Side-chain recognition between a nanobody and a NIPSNAP domain

The starting design is a nanobody (VHH) that sets all three of its binding loops, the CDRs, against a NIPSNAP domain-containing protein from Actinomycetes. All structures and changes in binding described here are predictions, and none is a measurement.

Target sequence: MPATTQVRTYTVREGLLDEWVRRWQEEIVPLRLKFGFCLGGAWIDRERHHFIWEISFEGPETFAERNRHYWDSPEREAMALNPEDYLLSTDVREVTRVY

Starting design: QVQLVESGGGLVQAGGSLRLSCAASGFTVSKHTMAWFRRAPGKEREFVAYIRSSRGIPEYTDSVKGRFTISRDHAKNTVSLQMNSLRPEDTAVYYCAKKRSIDSPEYDYWGQGTRVTVSA

Modelled complex:
Amino acid sequence: MPATTQVRTYTVREGLLDEWVRRWQEEIVPLRLKFGFCLGGAWIDRERHHFIWEISFEGPETFAERNRHYWDSPEREAMALNPEDYLLSTDVREVTRVY
Amino acid sequence: QVQLVESGGGLVQAGGSLRLSCAASGFTVSKHTMAWFRRAPGKEREFVAYIRSSRGIPEYTDSVKGRFTISRDHAKNTVSLQMNSLRPEDTAVYYCAKKRSIDSPEYDYWGQGTRVTVSA
């Protein structure tokens, strides 16, 4: 299947941005990689309380199918990190790389 | 492996009460946003209530506010809908649903439904 790339912008609850970044790095990144996702850049906009990151997938199934497998996995279910504790909102955009 | 099984539906007179239950397996109810939807004959499914995974904060559609209460029981891994002051327009098949993730507003797992009939 062709590669799918998403840019995700999360609005993080006030005071929790640094903790979110640490937990994302420690818990989300390793599991996403285990499931075959490729992670691009990740950034913060401290003044707006945004966390921005890139995630892509190319494989025998679609991004959506692999993402379902990730979320339904025993490993994700066992993960202590609940994004709803940190995030006020999410914006997810499918994008095409031009550079 | 995710399963949702609703129960507690039935026939009830207007003004009466029913308590619906949704038994969940394959996941921990408290880690996910859970919802109740309903479908009246000939209509599309409509939102009734949800309970957020974080802090268990409930939200309701306007027509049921003050009459319906969504709750969850961590020990039994269930979500419930207490329906009071029932009206004939509450007649529908009620469905329990699990939200997949913060990635999407979509609900990805649904129960088979339990029928509620409210007679005048």

Numbering runs sequentially along each chain, not by an antibody scheme. CDR1 gathers around target Glu77 and reaches target Glu84, while CDR2 hydrogen-bonds to target Asn82, Glu84 and Asp85. CDR3 lies against target Trp71, and its Asp103 forms salt bridges with target Arg8 and Arg32. Each round edits the running best, initially this design, and edits are carried forward only where stated.

Round 1. The edit p.Ser53Asp replaces a CDR2 serine that hydrogen-bonds to target Asn82 and Glu84. The variant ranks about level with the start. The aspartate rests against target Glu84, which gains a salt bridge from binder Arg52, but the lost hydrogen bonds and the nearby negative charge of target Asp85 may cancel any benefit.

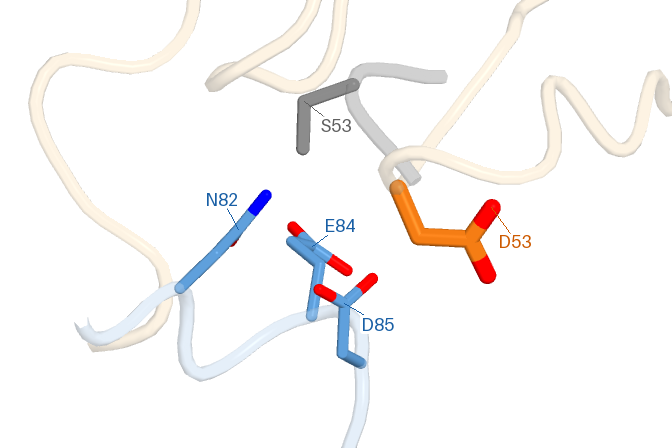
The edit p.Ser53Asp, with the old side chain gray, the new one orange, and target Asn82, Glu84 and Asp85 blue. In every panel, a dashed line is a polar contact in that particular model; the text goes by what most predictions agree on, which may be fewer bonds.

Round 2. In p.Ser53Ile/p.Ser101Lys, the same serine changes along with a CDR3 serine lying against target Trp71. Predicted affinity falls. No reliable pose emerges, though either larger side chain might crowd its site.

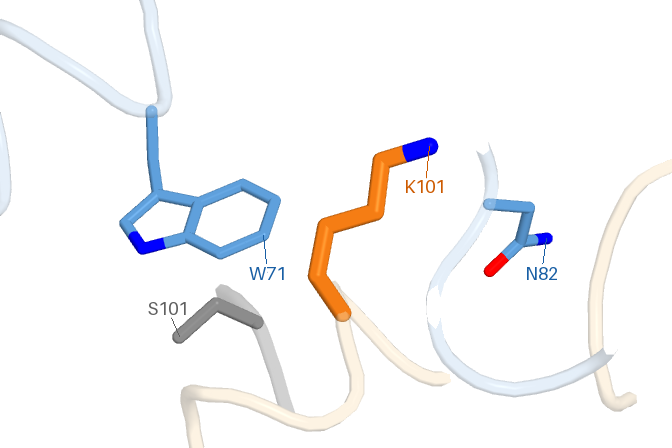
The edit p.Ser101Lys with target Trp71 and Asn82.

Round 3. The CDR3 pair p.Arg100Ser/p.Ile102Leu removes a positive charge near target Arg68 and reshapes a residue that touches target Trp71 and Pro83. The ranking hardly moves. Binder Ser100 hydrogen-bonds to target Asp72, while binder Leu102 keeps the packing but lacks the earlier backbone bond to target Thr90, so gains and losses may balance.

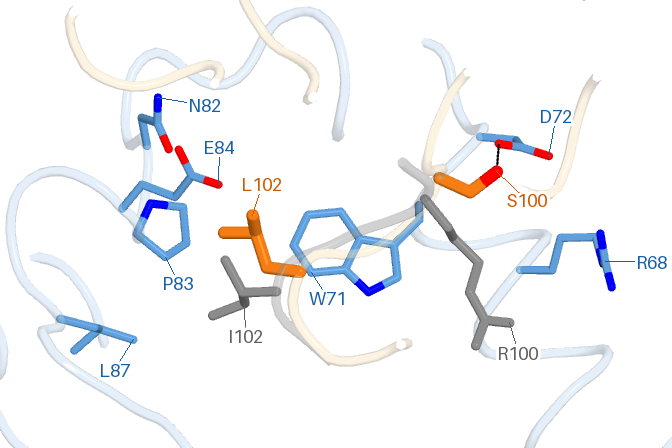
The edits p.Arg100Ser/p.Ile102Leu with target residues including Arg68, Trp71, Asp72 and Pro83.

Round 4. With p.Arg52Glu/p.Ser53Phe, CDR2 exchanges an arginine that grazes target Glu84 and the serine bonded to target Asn82 and Glu84. The variant ranks lower. Its placement is uncertain, but an added acid and a bulky ring plausibly suit this acidic patch poorly.

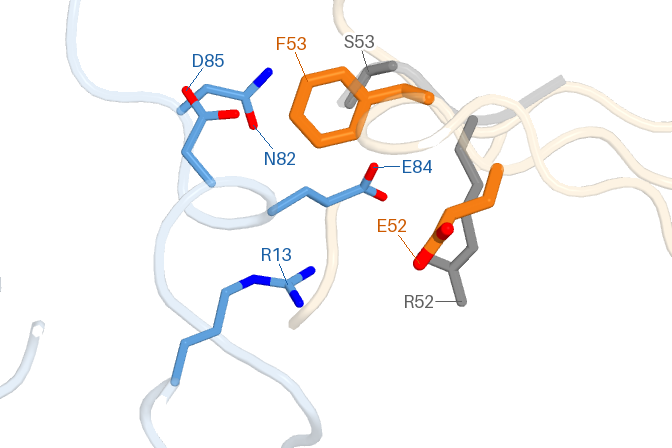
The edits p.Arg52Glu/p.Ser53Phe with target Arg13, Asn82, Glu84 and Asp85.

Round 5. The edits p.His32Arg/p.Ser54Asn alter a CDR1 histidine that leans on and hydrogen-bonds to target Glu77, and a CDR2 serine bonded to target Glu84 and Asp85. Together they are predicted to weaken binding. No dependable structure shows which is responsible.

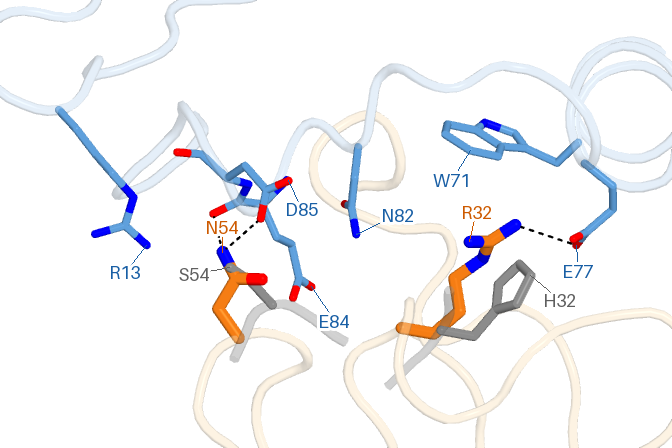
The edits p.His32Arg/p.Ser54Asn with target residues including Glu77, Glu84 and Asp85.

Round 6. In p.Ser101Asp/p.Asp103Arg, both original residues touch target Trp71, and the aspartate also pairs with target Arg8 and Arg32. The design ranks worse. Its contacts cannot be assigned with confidence, but reversing the charge beside those arginines probably turns attraction into repulsion.

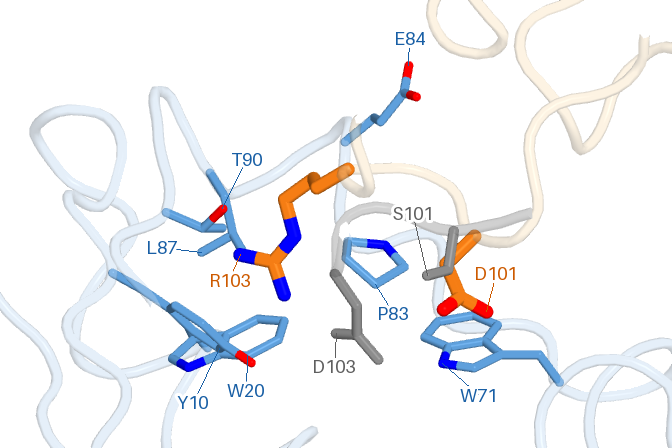
The edits p.Ser101Asp/p.Asp103Arg laid onto the earlier design's pose, with target residues including Tyr10, Trp71 and Thr90.

Round 7. On its own, p.His32Arg replaces the histidine at target Glu77. Predicted affinity falls. The pose is unresolved, but the result suggests that the fit of the compact ring matters more than an opposite charge, and that this edit could account for round 5.

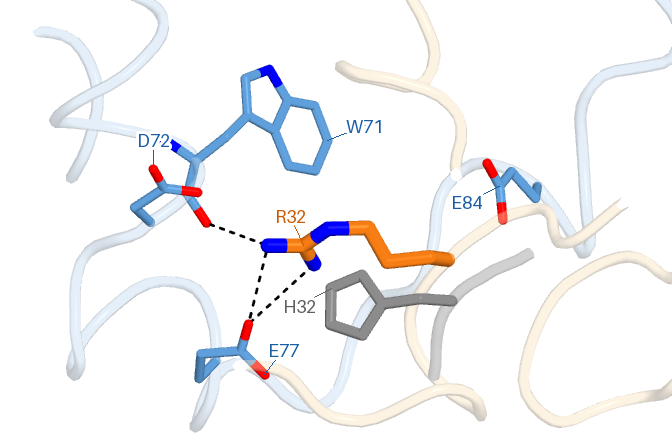
The edit p.His32Arg with target Trp71, Asp72, Glu77 and Glu84.

Round 8. The edit p.Asp108Gln neutralizes a CDR3 residue that has no persistent target contact. Predicted binding is essentially unchanged. The glutamine hydrogen-bonds to target Asp72 as binder Tyr109 lets go of it, apparently an even trade.

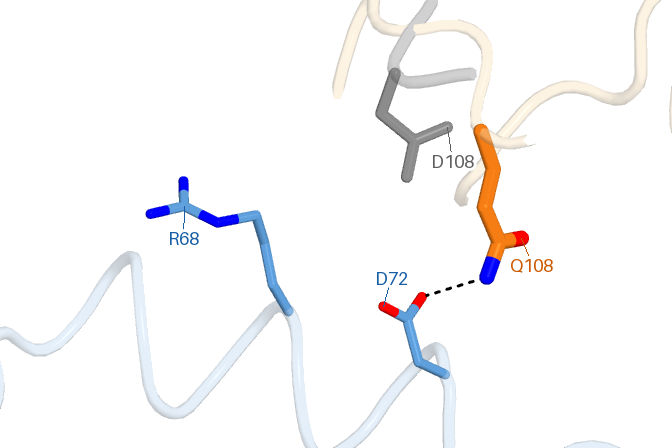
The edit p.Asp108Gln with target Arg68 and Asp72.

Round 9. The pair p.Ser53Asp/p.Arg100Leu changes the serine bonded to target Asn82 and Glu84 and the arginine beside target Arg68. It ranks far higher and becomes the running best. Binder Leu100 nestles against target Arg68 and Trp71, binder Asp53 forms a salt bridge with target Arg13, and binder Arg52 bonds to the target backbone at Glu84 and Leu87. Since the aspartate alone is neutral, the leucine probably contributes most, perhaps in concert with it. Round 3 suggests that nonpolar packing matters here beyond simply removing the charge.

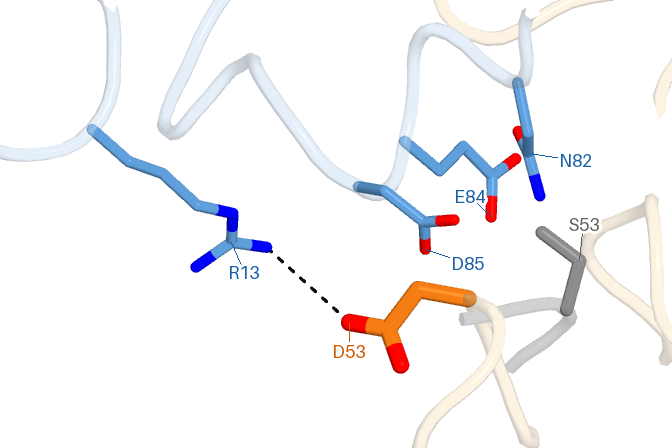
The edit p.Ser53Asp with target Arg13, Asn82, Glu84 and Asp85.

Round 10. The edit p.Ile102His replaces a side chain now seated among target Pro83, Glu84, Leu87 and Thr90. The variant ranks about the same as the running best. The histidine reaches target Trp71 and hydrogen-bonds to target Tyr10, gains perhaps offset by the cost of burying a polar ring.

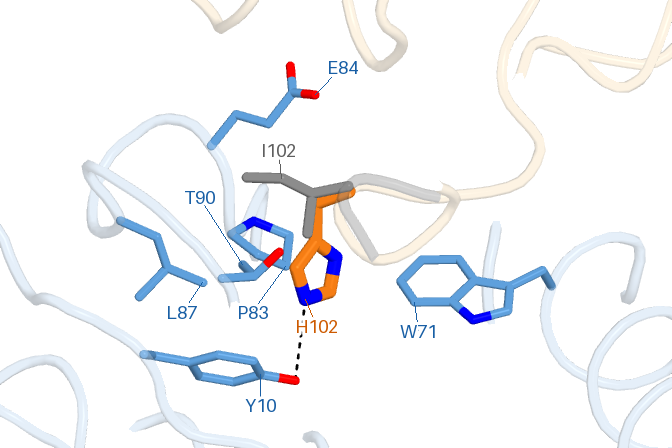
The edit p.Ile102His with target Tyr10, Trp71, Pro83, Glu84, Leu87 and Thr90.

Round 11. In p.Thr28Asn/p.Asp108Tyr, the CDR1 threonine bonds through its backbone to target Glu77, and the aspartate by now pairs with target Arg68. The edits are predicted to diminish binding. The backbone bond survives, but target Arg68 loses both the salt bridge and a hydrogen bond from binder Tyr109, a likely source of the decline.

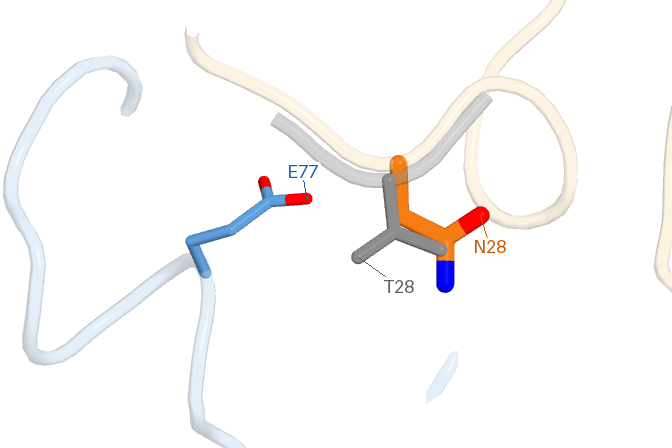
The edit p.Thr28Asn with target Glu77.

Round 12. The pair p.Leu100His/p.Ser101Asp alters neighbors that rest on target Trp71, the leucine also touching target Arg68. Predicted affinity falls sharply. No trustworthy pose results, but added polarity and charge may disrupt packing on the tryptophan.

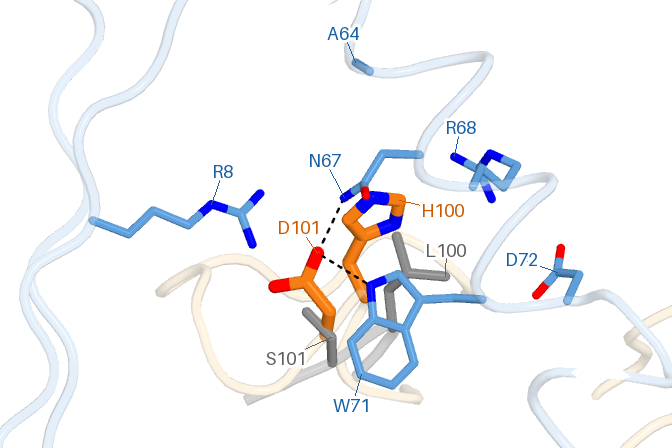
The edits p.Leu100His/p.Ser101Asp with target residues including Arg68, Trp71 and Asp72.

Round 13. The CDR1 edits p.Lys31Glu/p.Thr33His replace a lysine bonded to the backbone of target Glu77 and a threonine bonded to target Glu84. The variant ranks far worse. Its geometry is uncertain, though repulsion near the first glutamate and crowding at the second are both plausible.

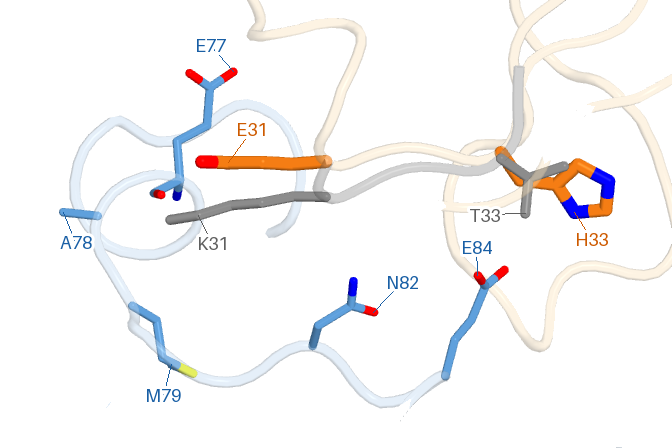
The edits p.Lys31Glu/p.Thr33His with target Glu77, Ala78, Met79, Asn82 and Glu84.

Round 14. The edit p.Pro58Thr changes a CDR2 proline with no lasting target contact. It is predicted to boost binding and joins the running best. The threonine makes no steady contact either, so the contacts do not explain the gain.

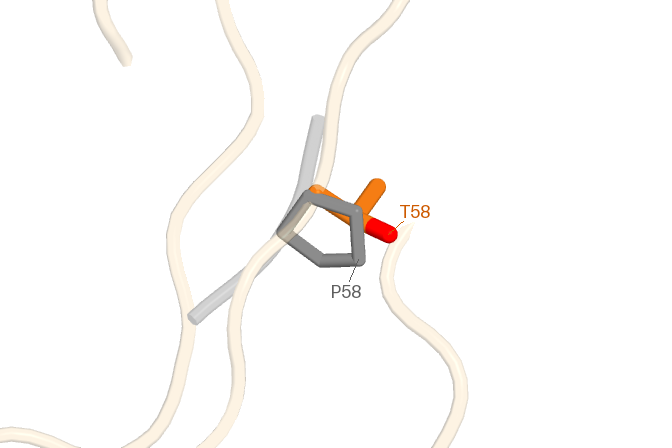
The edit p.Pro58Thr, with no target residue near enough to be drawn.

Round 15. In p.Lys31Tyr/p.Arg52Lys, the original residues hydrogen-bond to the target backbone, at Glu77 and Glu84 respectively. The design ranks far lower. The tyrosine meets target Ala80 and Asn82, and the new lysine forms a salt bridge with target Glu84, but binder Thr33 and Asp53 lose their backbone bonds to that glutamate. The new contacts seem a poor substitute for the original network.

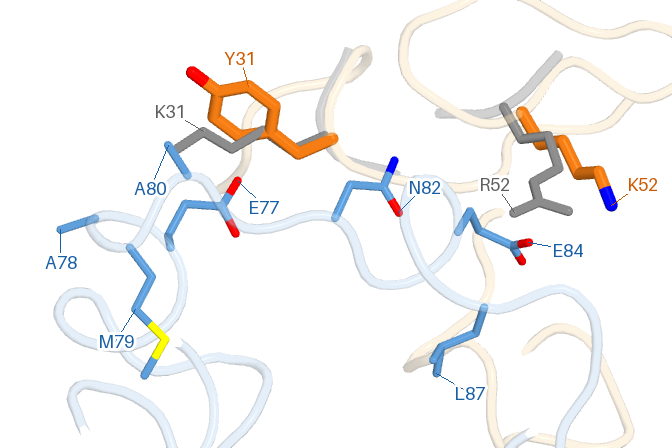
The edits p.Lys31Tyr/p.Arg52Lys with target residues including Glu77, Ala80, Asn82 and Glu84.

Round 16. The pair p.Arg55Gln/p.Tyr109Trp exchanges a CDR2 arginine near target Arg13 and a CDR3 tyrosine bonded to target Arg68 and Asp72. It is predicted to weaken binding. The glutamine has no stable partner and the tryptophan merely rests on target Asp72, so losing the tyrosine's hydrogen bonds may outweigh any relief of repulsion.

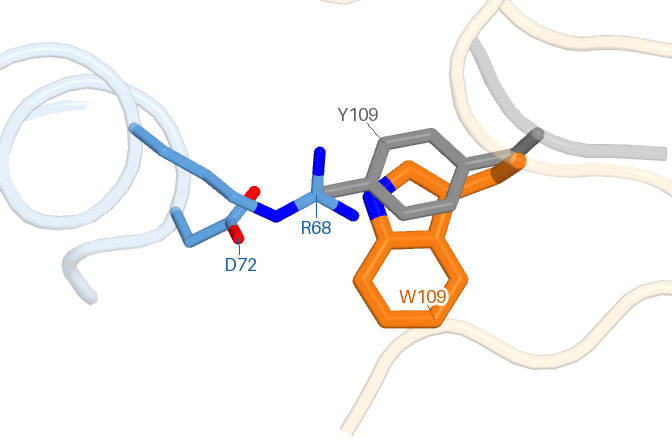
The edit p.Tyr109Trp with target Arg68 and Asp72.

Round 17. The edits p.Ser101Gly/p.Ile102Val trim the serine on target Trp71 and the isoleucine among target Pro83, Glu84, Leu87 and Thr90. Predicted affinity rises, and both edits are kept. The glycine only brushes target Trp71, while the valine reaches that ring and makes a backbone bond to target Thr90. Binder Asp103 leaves target Tyr10 and Val92 and regains bonds to target Arg32, Asn67 and Trp71. The smaller pair may let the loop settle more closely, though neither edit is tested alone.

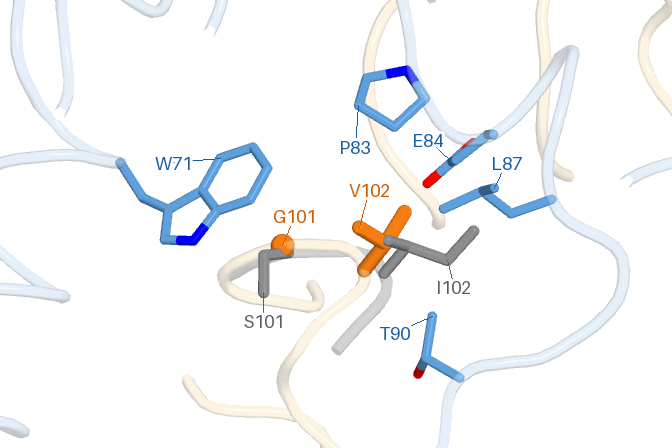
The edits p.Ser101Gly/p.Ile102Val with target Trp71, Pro83, Glu84, Leu87 and Thr90.

The best design of the series carries p.Ser53Asp/p.Pro58Thr/p.Arg100Leu/p.Ser101Gly/p.Ile102Val. It ranks far higher than the start, and its interface is predicted with confidence.

Final design: QVQLVESGGGLVQAGGSLRLSCAASGFTVSKHTMAWFRRAPGKEREFVAYIRDSRGITEYTDSVKGRFTISRDHAKNTVSLQMNSLRPEDTAVYYCAKKLGVDSPEYDYWGQGTRVTVSA

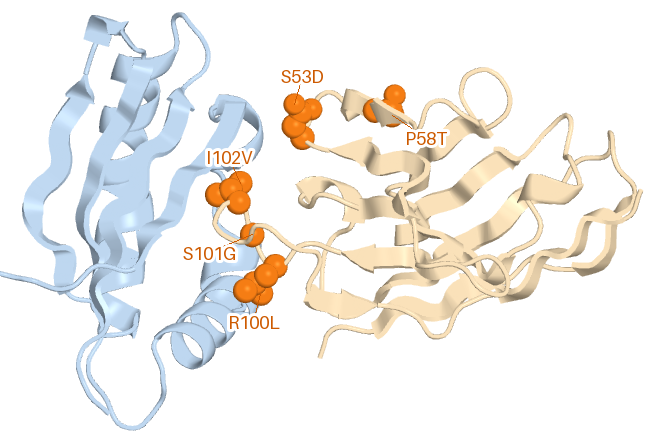
The whole final complex, with the target pale blue, the binder pale orange and side chains that differ from the start as orange spheres.

Against this target, the predictions favor a CDR3 that fits closely around target Trp71. It uses aliphatic residues at binder positions 100 and 102, although histidine is tolerated at 102, with a very small residue between them. Polar contacts complete the fit: binder Asp103 pairs with target Arg8 and Arg32, and binder Tyr109 hydrogen-bonds to target Arg68 and Asp72. Along target Glu77, Glu84 and Asp85, the predictions favor keeping the hydrogen bonds of binder Lys31, His32, Thr33, Arg52 and Ser54, many of which involve backbone atoms. Binder position 53 suits a small polar residue, and threonine is preferred to proline at 58.

The clearest thing to avoid in the binder is arginine at 32. Paired edits also caution, less directly, against bulky hydrophobic residues at 53, a charge at 101, charge reversal at 31, 52 or 103, and giving up polar contacts with target Arg68.